# Supplementary Note: Sequence Changes in a Minibinder Against Phenylalanyl-tRNA Synthetase Subunit Alpha

The target was bacterial phenylalanyl-tRNA synthetase subunit alpha, possibly a single domain of it.

Target sequence: MQETGLEAELYFLNHYKNIKTFSNGHLKDMRLFGDGYDFYIQTNKQAFLVEVKGIRDKQGALRLTQKEYDQAQAYSHDYVLVVVLNLSEKPYLLSIANPLKHLEFKVCERKQKSILEYHLIGQIK

Starting binder sequence: QTALEMLAEHGDRFTLKQLEALLEMFTELLNQRDLSDSDRSLNAEMINAITRLYKRKRRRERRQQ

This is the structural model for those sequences.
Amino acid sequence: MQETGLEAELYFLNHYKNIKTFSNGHLKDMRLFGDGYDFYIQTNKQAFLVEVKGIRDKQGALRLTQKEYDQAQAYSHDYVLVVVLNLSEKPYLLSIANPLKHLEFKVCERKQKSILEYHLIGQIK
Amino acid sequence: QTALEMLAEHGDRFTLKQLEALLEMFTELLNQRDLSDSDRSLNAEMINAITRLYKRKRRRERRQQ
Repeated sequence: MQETGLEAELYFLNHYKNIKTFSNGHLKDMRLFGDGYDFYIQTNKQAFLVEVKGIRDKQGALRLTQKEYDQAQAYSHDYVLVVVLNLSEKPYLLSIANPLKHLEFKVCERKQKSILEYHLIGQIK
Repeated sequence: QTALEMLAEHGDRFTLKQLEALLEMFTELLNQRDLSDSDRSLNAEMINAITRLYKRKRRRERRQQ
């Protein structure tokens, strides 16, 4: 059950134009394809691959799947991690372009072979 | 009857292609200039609901193969 993720994605869809770099962007929903990001936003100057994560409180843990990590690495500044914090009360957005440059992740292998995840060292706030 | 109520009540009757067309339509509406806050909220809810329904229907159809 991914109620927090759906809440975050809904909040993003309602408020993404408040993010300056997205304010005049054309949004496409990419969640159907499983390609390591949720939304594609084309502005006049560039296209962004956007991943949305939700956190119920004002801080918390983050995880990236292998596909999300690979796309963040491949697209660097064109990959934007949007974190919707404080979903339990009055949510707000934190936007991080090129998240692998600014955040430190450790790789974690799930016990069920062949599945790697990337966990933020520390907490996003 | 609202679009959200129709989707909630009758959504399983739509084919995957029909859901794709609905998603495109509401995404196009979301992208309009000068969209009111209430219209944005409705379009965002529709997009989210359609995507969720599409994924559920696709999973169900893949299991039947």

The structures and the binding effects described here are all computed; they are plausible, but they are predictions and not measurements.

## Binder position 48, facing target L6 and R31

The first candidate carried three substitutions in the binder: Q to M at position 32, N to K at position 48 and Y to W at position 54. It was predicted to bind far more weakly than the parent sequence, which was kept. In the parent, N48 on the binder's third helix used its side chain to hydrogen-bond the backbone of target L6 and also bonded to target R31. Y54, further along that helix, lay against target L32, while Q32, in a loop, had no steady contact. The candidate's complex could not be modelled with confidence, so no new contacts can be described. A lysine beside R31 would probably be repelled by its like charge, but the three substitutions came together and the loss cannot be assigned to one of them.

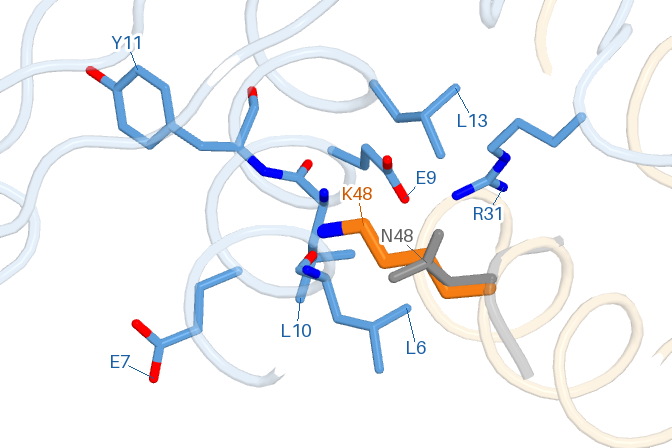
Close-up of N to K at position 48, laid onto the earlier design's pose, with the old side chain in gray, the new one in orange and target residues including L6, L10, L13 and R31 in blue. Each close-up shows one of several predicted models, with close polar atoms joined by dashes; some don't hold up in repeat predictions, and the text doesn't count them.

The next candidate made a single substitution, N to S at position 48. Computed binding went down by a large margin, and the parent sequence stayed in place. The hydrogen bonds to the L6 backbone and to R31 both disappeared, leaving only light contact with target L10, L13 and R31. Serine is polar like asparagine but shorter, so it probably could not reach the same partners. Because nothing else was changed, this loss belongs to position 48 alone.

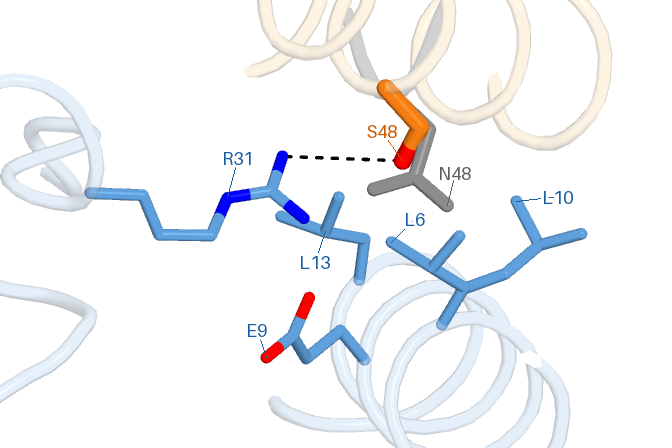
Close-up of N to S at position 48, with target residues L6, E9, L10, L13 and R31.

## Binder helix 2 beside the target strand at H26 and L27

Another candidate combined N to M at position 31, Y to L at position 54 and K to W at position 55. It came out far behind the parent sequence in the prediction and was not carried forward. In the parent, N31 on the binder's second helix hydrogen-bonded target H26, lay against it, and used its side chain to bond the backbone of target L27. On the third helix, Y54 rested on L32, and K55 bonded the backbone of R31 while touching both R31 and L32. No dependable pose was obtained for the candidate. Methionine cannot replace the polar contacts of N31, and that may have contributed, but the separate effects of the three substitutions remain unknown.

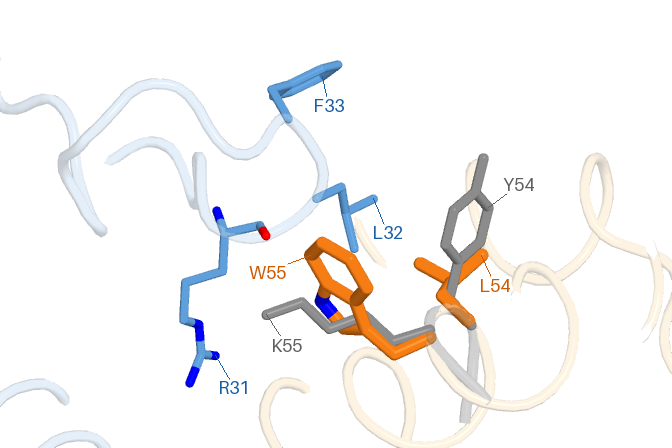
Close-up of Y to L at position 54 and K to W at position 55, laid onto the earlier design's pose, with target residues R31, L32 and F33.

Position 31 was then changed by itself, from N to D. The candidate ranked far worse than the parent sequence, which was retained. Its complex, too, could not be placed reliably, so what became of the bonds to H26 and the L27 backbone is uncertain. Aspartate is nearly the same size as asparagine but carries a negative charge. The likely inference is that this spot needs a neutral amide, and that similar size is not enough.

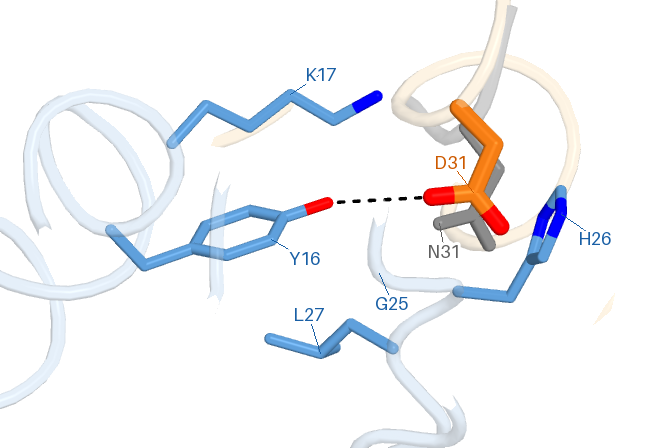
Close-up of N to D at position 31, with target residues Y16, K17, G25, H26 and L27.

## Binder helix 1, away from the target

On the binder's first helix, H was replaced by Y at position 10. Predicted binding was about the same as for the parent sequence, and the substitution was not kept. Neither the histidine nor the tyrosine had a steady contact with the target, which fits the flat result. Elsewhere in the model, binder L23 came to rest against target D29 as well, but this brought no clear predicted benefit.

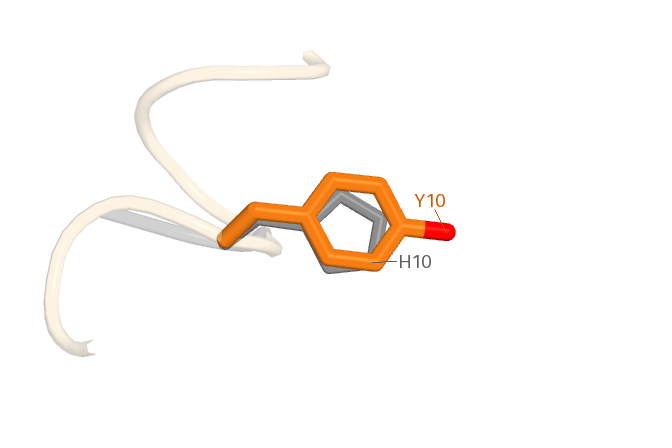
Close-up of H to Y at position 10, where no target residue is close enough to be drawn.

## Binder helix 3 along the target's L6 to N14 helical surface

At position 48, N to W was examined as a single substitution. The candidate was predicted to bind much more weakly, and the parent sequence was unchanged. Asparagine's bonds to the L6 backbone and R31 had no confirmed replacement, since the new complex was not modelled with confidence. Tryptophan is much larger and mostly nonpolar, so it probably neither fitted the space nor met the polar partners that asparagine had served.

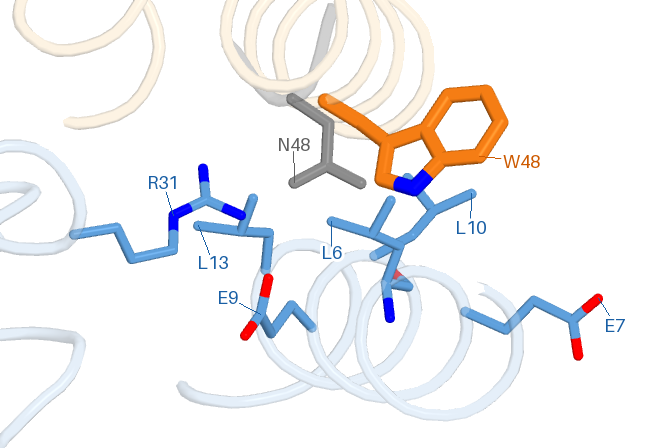
Close-up of N to W at position 48, with target residues including L6, E9, L10, L13 and R31.

One turn further along the same helix, position 52 was changed from R to Q. This candidate ranked better than the parent sequence, and Q52 was carried forward into a new parent. Both side chains lay against target L6, so the listed contacts do not explain the gain. One possibility is that a neutral side chain suits the nonpolar L6 better than a positively charged one.

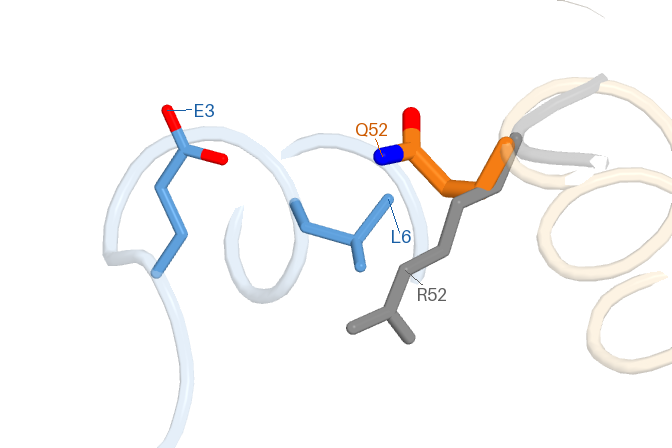
Close-up of R to Q at position 52, with target residues E3 and L6.

Near the start of the third helix, S was replaced by D at position 41. Computed binding went down, and the parent sequence with Q52 was kept. The contacts alone would have suggested otherwise: S41 had only grazed target N14, whereas D41 bonded to N14 through its backbone and made a further hydrogen bond to it. Placing a full negative charge against a neutral residue may have cost more than those bonds returned.

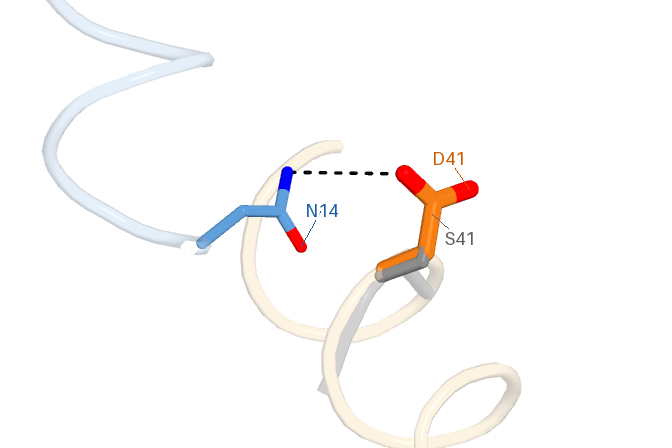
Close-up of S to D at position 41, with target residue N14.

A further candidate joined E to Q at position 45, Q to L at position 52 and Y to K at position 54. It was predicted to bind far more weakly than the parent sequence and was set aside. In the parent, E45 lay against target L10, Q52 against L6 and Y54 against L32. The new complex had no trustworthy pose. Exchanging an aromatic ring for a charged chain beside the nonpolar L32 is a plausible source of trouble, but the three substitutions were never separated here, so none can be blamed.

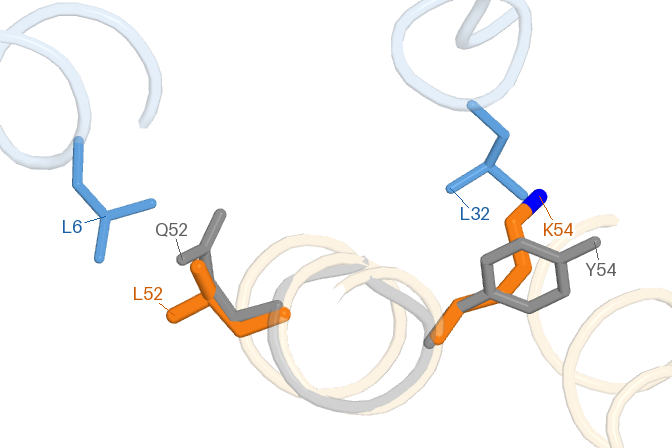
Close-up of Q to L at position 52 and Y to K at position 54, laid onto the earlier design's pose, with target residues L6 and L32.

At position 44, also on the third helix, A was changed to K. The substitution was predicted to diminish binding severely, and the parent sequence stood. A44 had sat directly against target L13, a close approach that a small side chain allows. No confident arrangement was found with lysine, which is both long and charged. It was probably too large, too polar, or both, for a place next to a leucine.

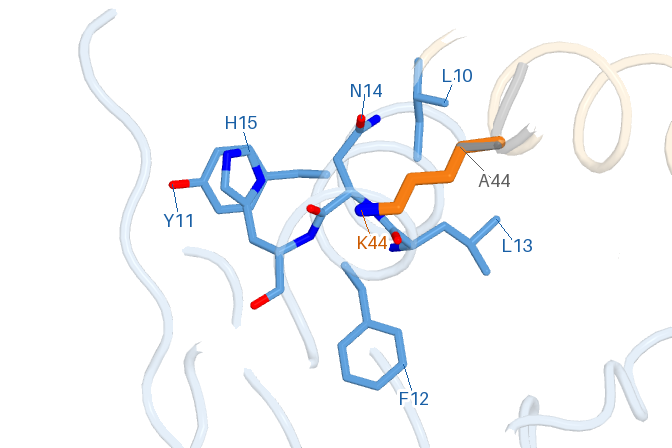
Close-up of A to K at position 44, laid onto the earlier design's pose, with target residues including L10, L13 and N14.

## Binder helix 2 against target L32

Three substitutions on the second helix were made together: L to P at position 23, E to D at position 28 and L to N at position 30. The candidate came out far behind in the prediction, and the parent sequence was kept. Before the change, L23 lay against target L32, E28 hydrogen-bonded H26, and L30 made light contact with L13, Y16 and L27. None of these could be traced afterwards, for want of a reliable pose. Proline generally disrupts helices, which may have mattered, but the combination does not show how the loss was shared.

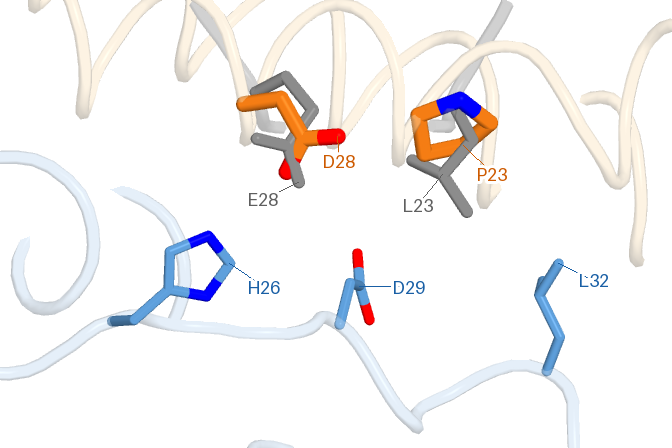
Close-up of L to P at position 23 and E to D at position 28, laid onto the earlier design's pose, with target residues H26, D29 and L32.

Position 23 was next altered on its own, from L to K. Computed binding fell steeply, and leucine remained in the parent sequence. The contact between L23 and target L32 paired two nonpolar side chains. Lysine would put a charge there instead, which is the probable reason for the loss, although the candidate's own pose was too uncertain to show it.

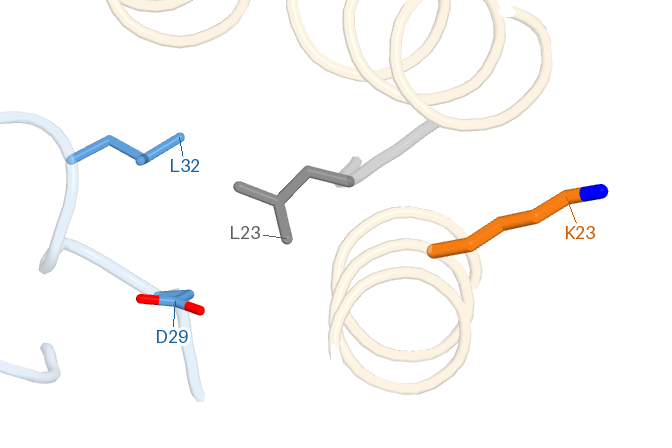
Close-up of L to K at position 23, with target residues D29 and L32.

## Target N14 and the neighbouring helix contacts

Position 41 was changed from S to N, in the parent that already carried Q52. The candidate was predicted to bind more tightly, and N41 was carried forward alongside Q52. Where S41 had only brushed target N14, N41 bonded to it through its backbone, formed another hydrogen bond with it and lay against it. Aspartate had made the same two kinds of bond at this position, yet ranked worse than serine. The difference suggests that an uncharged amide suits N14 better than an acid.

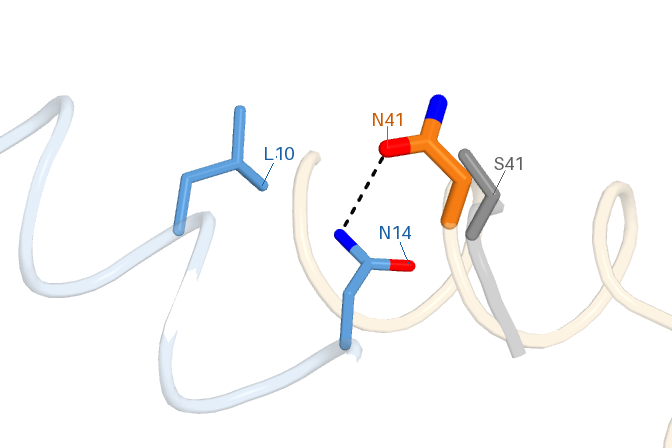
Close-up of S to N at position 41, with target residues L10 and N14.

On the second helix, L was shortened to V at position 30. This candidate ranked worse than the parent sequence, so leucine was kept. L30 had made light contacts with target L13, Y16 and L27, of which V30 retained only the one with Y16. The smaller side chain probably filled the space less well. A hydrogen bond between binder T51 and target D29 was also missing from the new model, so the loss may not be wholly local.

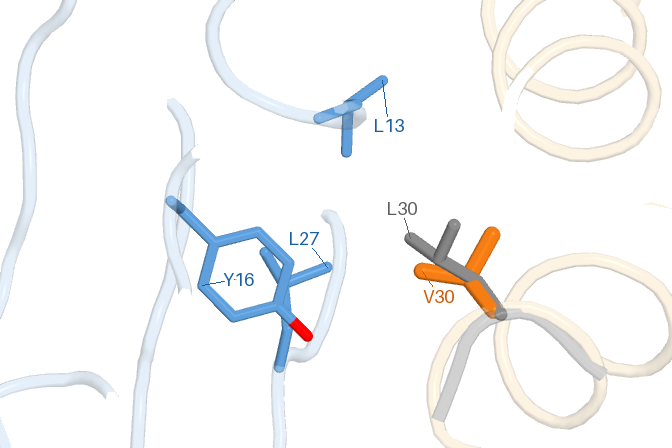
Close-up of L to V at position 30, with target residues L13, Y16 and L27.

The following candidate changed L to K at position 29, L to I at position 35 and I to L at position 47. It came out ahead of the parent sequence in the prediction, and all three substitutions were carried forward with Q52 and N41. Positions 29 and 35 had no steady contact with the target before or after, and position 47 kept the same light contacts with L13, D29 and R31. Elsewhere, N48 gained contact with L6, while T51 lost its hydrogen bond to D29. These mixed shifts do not clearly account for the gain, and it cannot be credited to any one of the three.

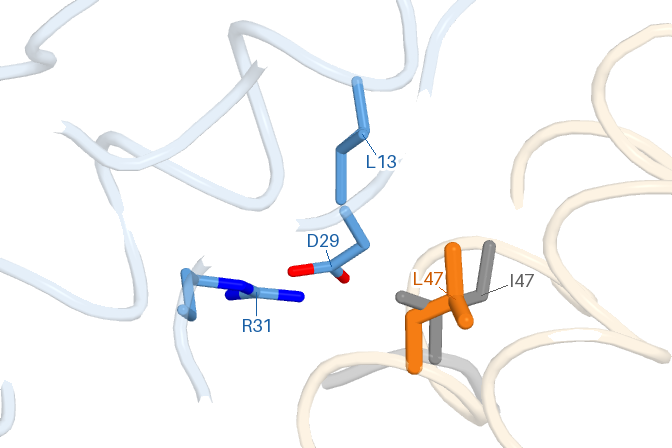
Close-up of I to L at position 47, with target residues L13, D29 and R31.

## The edges of the contact surface

At position 20, on the second helix, E was replaced by K. Predicted binding was essentially level with that of the parent sequence, and glutamate was retained. E20 had only skimmed target L32, while K20 lay more fully against it. The closer contact brought no clear benefit, perhaps because a charged chain gains little from a nonpolar neighbour.

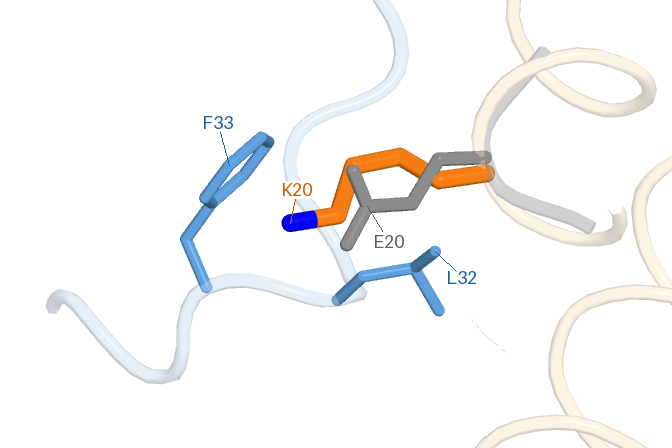
Close-up of E to K at position 20, with target residues L32 and F33.

At position 45, on the third helix, E was changed to S. The candidate neither gained nor lost noticeably in the prediction, and the substitution was not adopted. The contact of E45 with target L10 became much lighter with the shorter serine. That this cost so little suggests that the glutamate's reach contributed little to predicted binding.

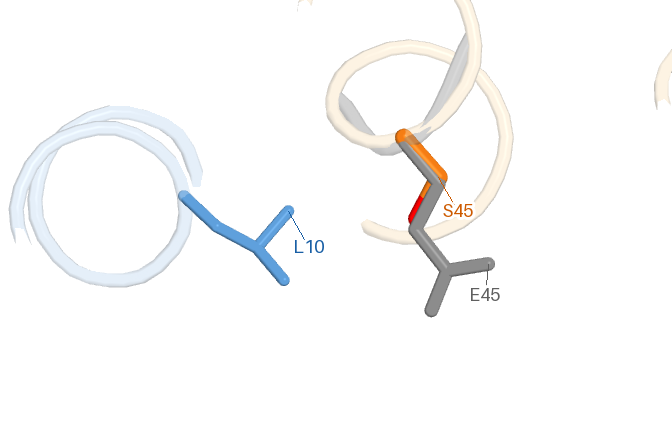
Close-up of E to S at position 45, with target residue L10.

## The final sequence

The best design combined R to Q at position 52, S to N at position 41, L to K at position 29, L to I at position 35 and I to L at position 47. It was predicted to bind far more tightly than the starting sequence, with a confidently modelled interface.

Final binder sequence: QTALEMLAEHGDRFTLKQLEALLEMFTEKLNQRDISDSDRNLNAEMLNAITQLYKRKRRRERRQQ

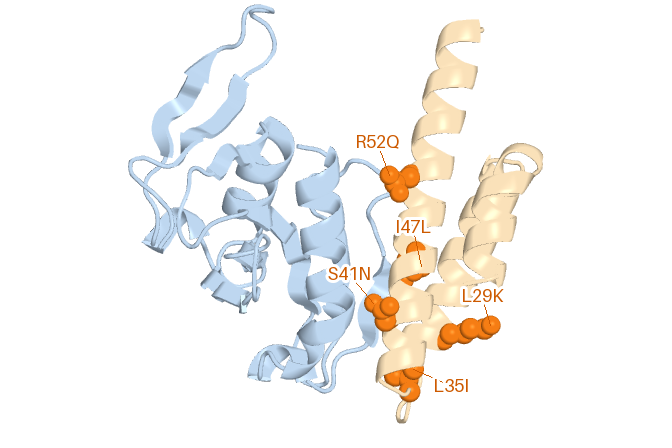
The whole final complex, with the target in pale blue, the binder in pale orange and the side chains that differ from the start as orange spheres.

## What this target wants from a binder

The predictions favored a binder whose second and third helices offered neutral polar groups at a few exact places and small or nonpolar side chains between them. The clearest requirement was asparagine at position 48, for the L6 backbone and R31. Serine and tryptophan each ranked far worse there on their own, and lysine did so within a combination. Asparagine was likewise favored at position 31, facing H26 and the L27 backbone: aspartate alone was strongly disfavored, and methionine failed in company with other changes.

Against N14, position 41 favored asparagine over serine, and serine over aspartate. Hydrogen bonds alone were therefore a poor guide when they came with a charge.

The nonpolar contacts had their own demands. Position 23 favored leucine against L32, and position 30 favored leucine over valine. Position 44 favored a small side chain beside L13. Lysine at position 23 or 44 is best avoided. At position 52, against L6, glutamine was preferred to arginine; leucine was tried there only in a failed combination, so it remains unresolved.

Other lessons are less certain. Y54 and K55 sat at R31 and L32 in the parent, and every candidate that replaced them ranked far worse, but always with other changes present. Keeping them is the cautious choice. The gain from K29, I35 and L47 belongs to the group. Positions 10, 20 and 45 tolerated the single substitutions tried, which leaves them open to adjustment for other purposes. T27, R40, T51 and R58 also touched the target in the final model but were never varied, so their importance is untested even in prediction.